The target was the XisI protein from Chloroflexota.

Target sequence: MDRVKQYQKILEHTLLRYAEYTPSHGNIEMYPIFDESRGHYLLLGIGWDRNGRVHSTLLHCRLQNGKVWLEQENTDTNVAEELVAAGIAKEDIVLGFYRPERRALTEFAVA

Starting minibinder sequence: QNYIELPPEVEKKFIRIFRRYADKYGNDKDAIRELLEKEFPELSEDEIDYLVERYLIMIYVRPPR

Every structure and every effect on binding described here came from computation, not experiment.

When the binder changes K29L, M58Y and V61P were modeled together, the complex was greatly destabilized. In the starting design, which served as the first reference, K29 lay against target N51, M58 against target N74, T75 and D76, and V61 against target Y18, M30, L58 and T75. The candidate had no dependable placement on the target. Proline may have distorted the binder's third helix, or tyrosine crowded its site, but no single change could be blamed.

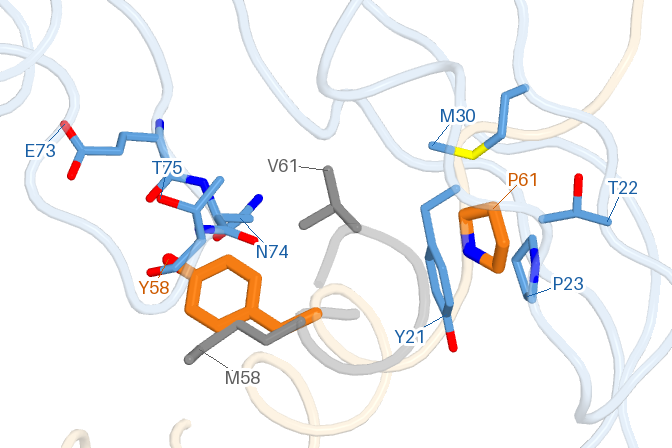
V61P and M58Y overlaid on the reference pose near target Y21, M30, N74 and T75, with old side chains in gray, new ones in orange and target residues in blue. Each close-up shows one of several predicted models, with close polar atoms joined by dashes; the text follows the consensus of the predictions, so the two can differ.

For binding to the target, V61T alone was predicted to be beneficial. Threonine kept valine's packing against target L58 and T75, gave up Y18 and M30, and formed a hydrogen bond to the backbone of target N74. It has nearly the shape of valine, so it plausibly supplied a polar group without needing more room. This candidate became the reference.

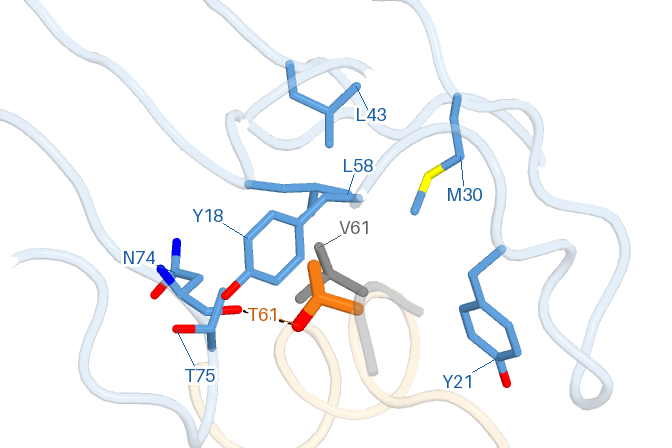
V61T among target Y18, M30, L58, N74 and T75.

With Y60M and P63N added, recognition of the target was expected to improve. Binder Y60 had rested on target P23, H25, I28, D49 and V54, with a hydrogen bond to D49. Methionine kept P23 and I28 and reached L58, a wholly nonpolar set that suits a flexible, hydrophobic side chain. Position 63 only grazed target Y21 as proline, and Y21 and S24 as asparagine.

Elsewhere, binder Y3 gained packing on target F97, while binder E5 and R54 gained hydrogen bonds to the target's R99 backbone and N74, respectively. Binder R19 stopped packing on target D76, and T61 lost its hydrogen bond and its contact with T75. The benefit could not be assigned to either change alone, and both entered the reference.

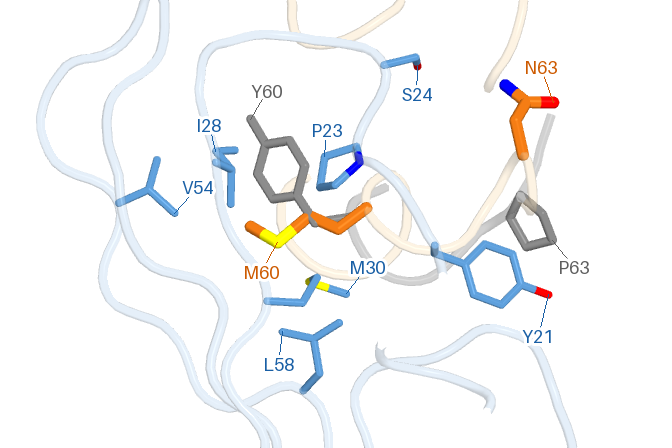
Y60M and P63N with target Y21, P23, S24, I28 and L58.

When Y3Q was modeled, the stability of the complex was essentially unaffected. The tyrosine, near the binder's N-terminus, had packed on target F97 and hydrogen-bonded to its backbone, whereas glutamine merely brushed Q72 and F97. Those tyrosine contacts apparently contributed little. The reference stayed as it was.

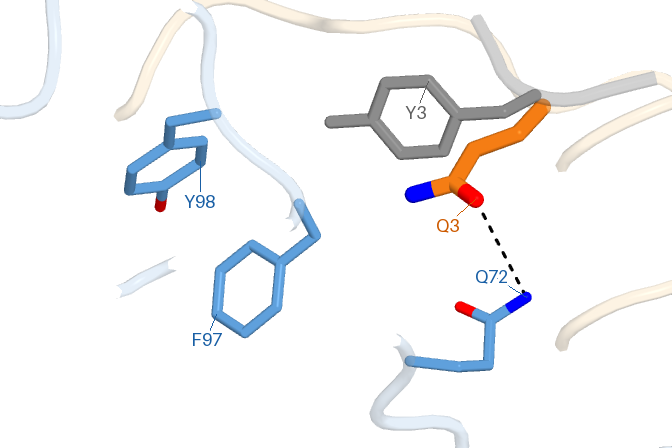
Y3Q beside target Q72, F97 and Y98.

For predicted binding, R62I was very harmful. Binder R62, in the loop after the third helix, had formed a salt bridge with target D76, and without it no convincing complex emerged. Isoleucine is short and uncharged and cannot pair with a carboxylate, which suggested that the salt bridge mattered. The change was dropped.

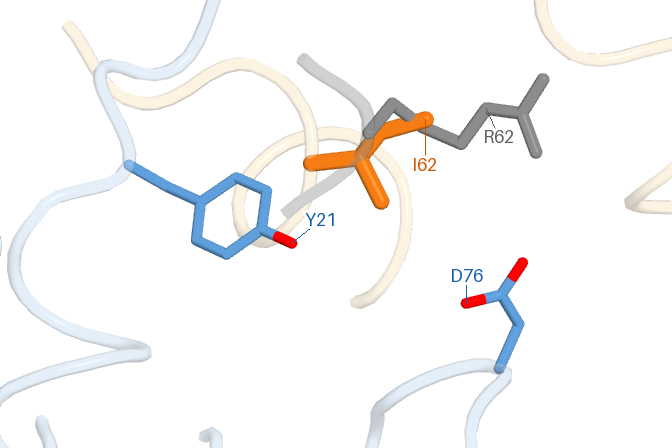
R62I overlaid on the reference pose with target Y21 and D76.

With R16E, recognition of the target was expected to continue much as before. Neither arginine nor glutamate made a lasting target contact from this position in the binder's first helix, which probably explained why a charge reversal was tolerated. The reference kept R16.

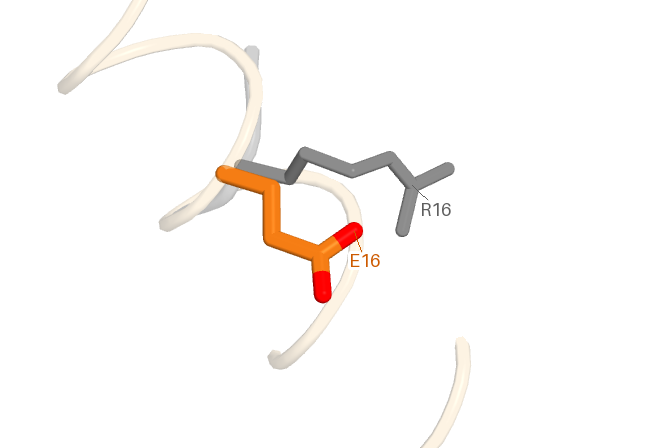
R16E, with no target residue near enough to be drawn.

When Y3Q, L6F and P8G were modeled together, the complex was stabilized. Binder Q3 again gave up the tyrosine's hold on target F97 and only skimmed E71, Q72 and F97. F6 preserved the backbone hydrogen bond that L6 had made to target R102, while G8 retained little of proline's packing on that arginine. Binder R54 gained a hydrogen bond to the backbone of target E73, and binder E5 lost its own to the backbone of R99.

Because Y3Q alone had been neutral, the gain presumably involved L6F, P8G or the combination, though the contacts offered no clear explanation. All three changes were carried into the new reference.

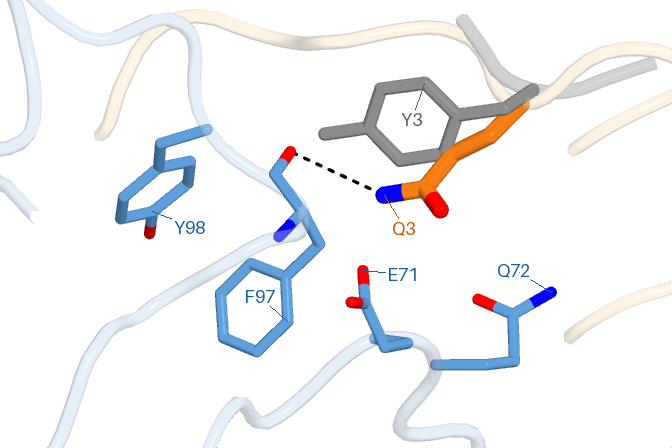
Y3Q with target E71, Q72, F97 and Y98.

For binding to the target, M58N was computed to be severely harmful. From the third helix, binder M58 had stretched across target N74, T75 and D76, but the asparagine candidate found no reliable pose. Although these target residues are polar, the site seemed to want a long, pliable, nonpolar side chain lying along them, which asparagine could not supply. M58 was retained.

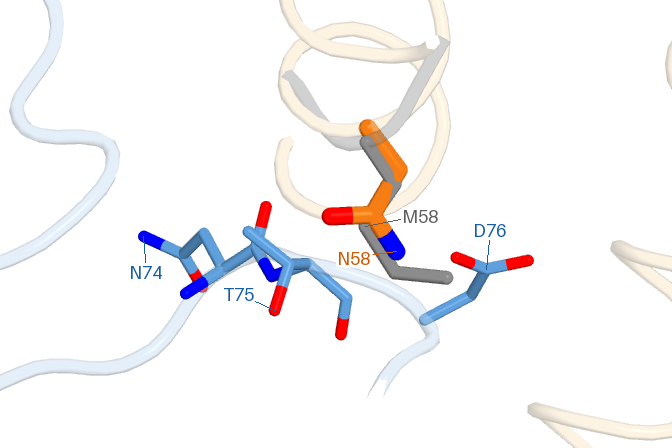
M58N overlaid on the reference pose against target N74, T75 and D76.

With D28R and N63E, recognition was expected to deteriorate sharply. Both binder loop positions had been peripheral, D28 just reaching target R50 and N63 just reaching target Y21 and S24. The candidate could not be placed with confidence. An arginine near R50 might have been repelled, but such faint contacts did not account for so large a loss, and the two changes were not separated. Neither was kept.

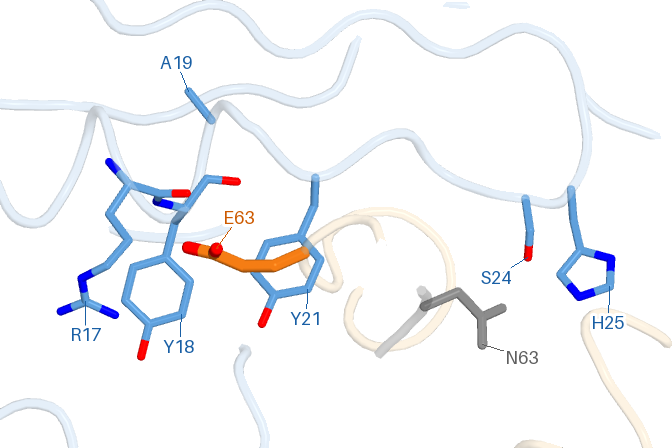
N63E overlaid on the reference pose near target Y18, Y21, S24 and H25.

When I57N was modeled, the complex was strongly destabilized. Binder I57, in the third helix, had packed against target S56, L58 and N74, and asparagine left the binding pose uncertain. A polar amide was probably a poor substitute for a branched hydrocarbon next to the target's leucine, and asparagine also favors helices less. The reference kept I57.

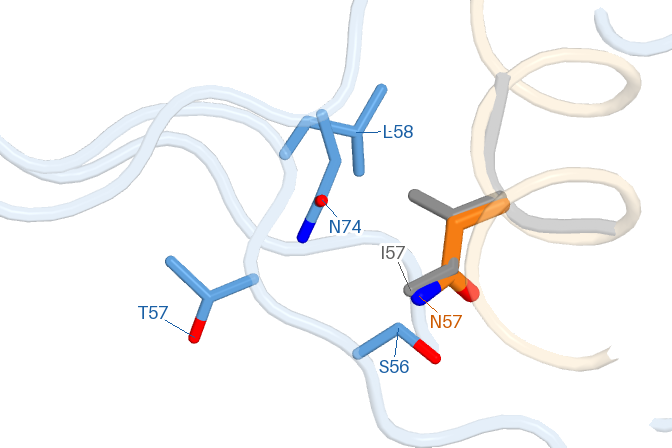
I57N overlaid on the reference pose with target S56, T57, L58 and N74.

For predicted binding, the pair E5R and M60R was very harmful. Binder E5 had formed salt bridges with target R99 and R102 and packed on Y98 and R102. R5 lost both bridges, instead lying against target F97 and Y98 and hydrogen-bonding to the E73 backbone. Binder R60 kept methionine's contacts with target P23 and I28, exchanged L58 for V54, and added a salt bridge to D49 and a hydrogen bond to S56.

Binder R62 also gained a backbone hydrogen bond to target Y21, but the binder's F6, I15 and R54 lost their links to target R102, D76 and E73, respectively. The new polar contacts evidently did not compensate. Placing a positive charge near two target arginines was one plausible cause and placing one in a nonpolar patch another. Both changes were discarded.

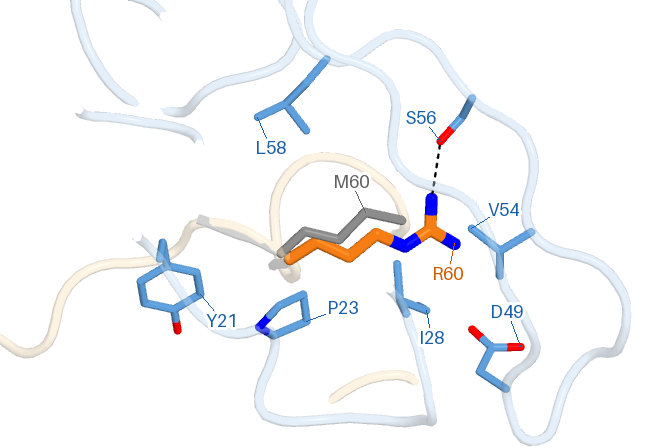
M60R among target P23, I28, D49, V54, S56 and L58.

With G8N and M60H, recognition of the target was expected to worsen greatly. Binder G8 had had only a glancing contact with target R102, while M60 had sat against target P23, I28 and L58. No trustworthy pose remained. A rigid, polar imidazole may have fitted that patch less well than methionine, although G8N could also have contributed. The reference was unchanged.

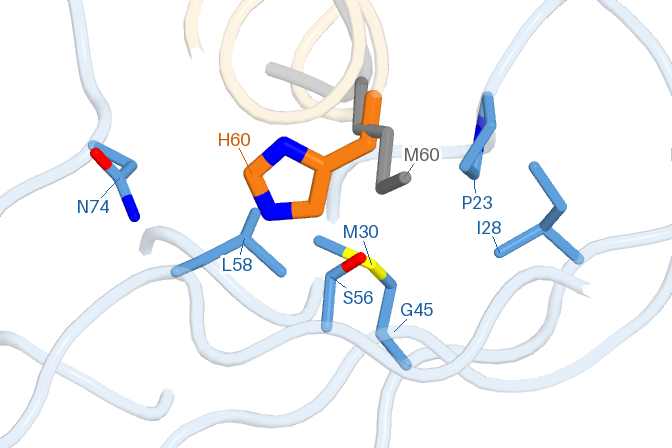
M60H overlaid on the reference pose near target P23, I28, M30 and L58.

When L56H and M58F were modeled, the complex lost much of its stability. In the binder's third helix, L56 had scarcely met target N51, whereas M58 had covered target N74, T75 and D76. The candidate gave no well-defined complex. Like tyrosine earlier, phenylalanine may have been too wide and stiff for position 58, but neither ring was tried without other changes. The pair was not adopted.

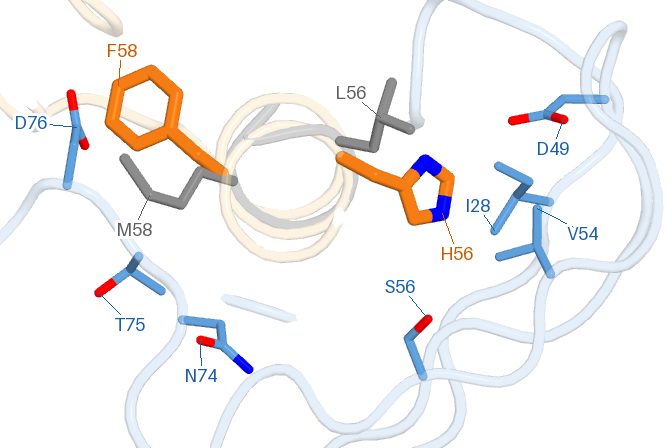
M58F and L56H overlaid on the reference pose with target D49, V54, N74, T75 and D76.

For binding to the target, N27Y was predicted to be highly detrimental. Binder N27, in the loop before the second helix, had nestled against target H25 and R50 and used its backbone to hydrogen-bond with target N51. With tyrosine, the pose could not be established. The larger ring may not have fitted between the target's loops, or the binder's loop may have needed a backbone shape that asparagine adopts more readily. N27 stayed.

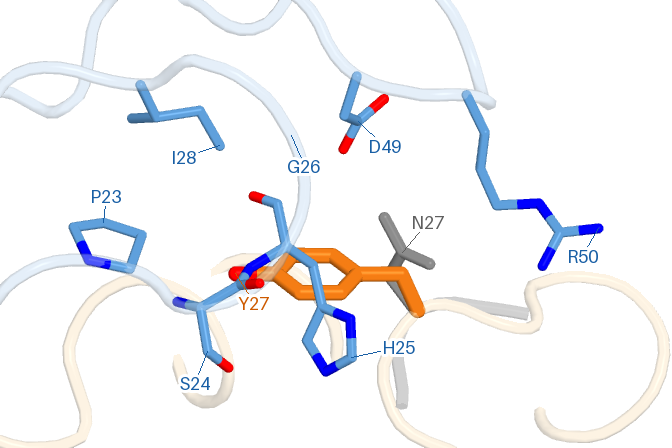
N27Y overlaid on the reference pose near target S24, H25, D49 and R50.

With P7K and E11M, recognition was expected to decline steeply. Binder P7 had touched target R102 only lightly, and E11, in the first helix, had had no consistent target contact, yet the candidate lacked a credible pose. Lost contacts did not explain this. Possibly proline had helped shape the approach to the helix, or the more positive charge was unwelcome near R102. Neither change was carried forward.

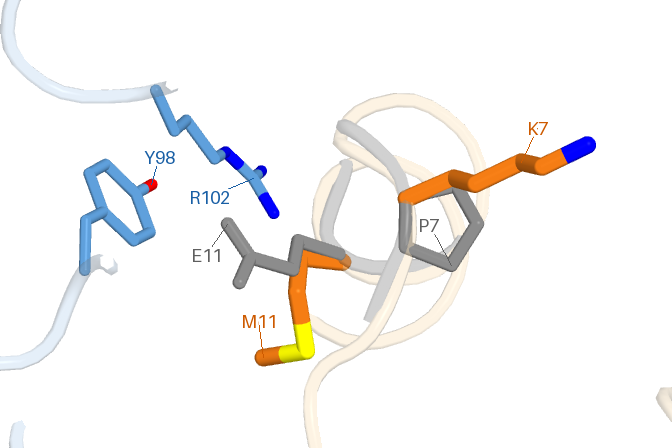
P7K and E11M overlaid on the reference pose with target Y98 and R102.

When R19N, N27K and M60R were modeled, the complex was heavily destabilized. Binder R19 had held target D76 through a salt bridge and a hydrogen bond to its backbone, N27 had engaged target H25, R50 and N51, and M60 had packed on target P23, I28 and L58. No secure placement was found. Asparagine could not replace the salt bridge, and lysine brought a positive charge near R50, but with three sites altered the cause stayed unresolved. The reference stood.

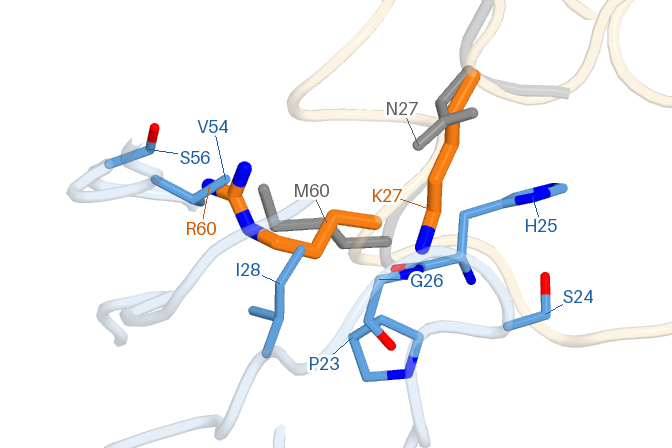
M60R and N27K overlaid on the reference pose near target P23, H25, I28 and V54.

The best design overall was the seventh candidate, carrying Y3Q, L6F, P8G, Y60M, V61T and P63N. It was predicted to bind far better than the starting design, and its interface was modeled with confidence.

Final minibinder sequence: QNQIEFPGEVEKKFIRIFRRYADKYGNDKDAIRELLEKEFPELSEDEIDYLVERYLIMIMTRNPR

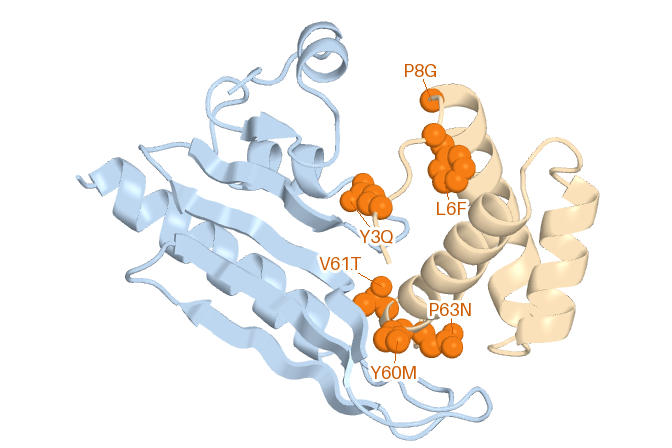
The final complex, with the target in pale blue, the binder in pale orange and side chains that differ from the start as orange spheres.

The predictions favored a binder whose third helix offered nonpolar side chains of moderate size: I57 against target S56, L58 and N74, M58 along target N74 to D76, and M60 on target P23, I28 and L58. Position 61 suited a small threonine, which in the final design packed on target Y18 and Y21, with binder P64 also resting on Y21. Around this core, they favored complementary charges. Binder R19 and R62 paired with target D76, on which binder I15 and F18 also packed, and binder E5 paired with target R99 and R102. A compact N27 against target H25 and R50 was preferred, and hydrogen bonds from binder R54 to target E73 and N74, and from the backbones of binder F6 and N27 to target R102 and N51, rounded out the interface.

The clearest things to avoid, each predicted to be costly on its own, were asparagine at binder position 57 or 58, a bulky tyrosine at 27 and a hydrophobic isoleucine in place of R62. Aromatic rings at 58, arginine or histidine at 60, proline at 61 and arginine at 5 were also suspect, though they were seen only alongside other changes. Binder positions 3 and 16 tolerated the substitutions tried, but light contact with the target was no guarantee that a position could be changed freely.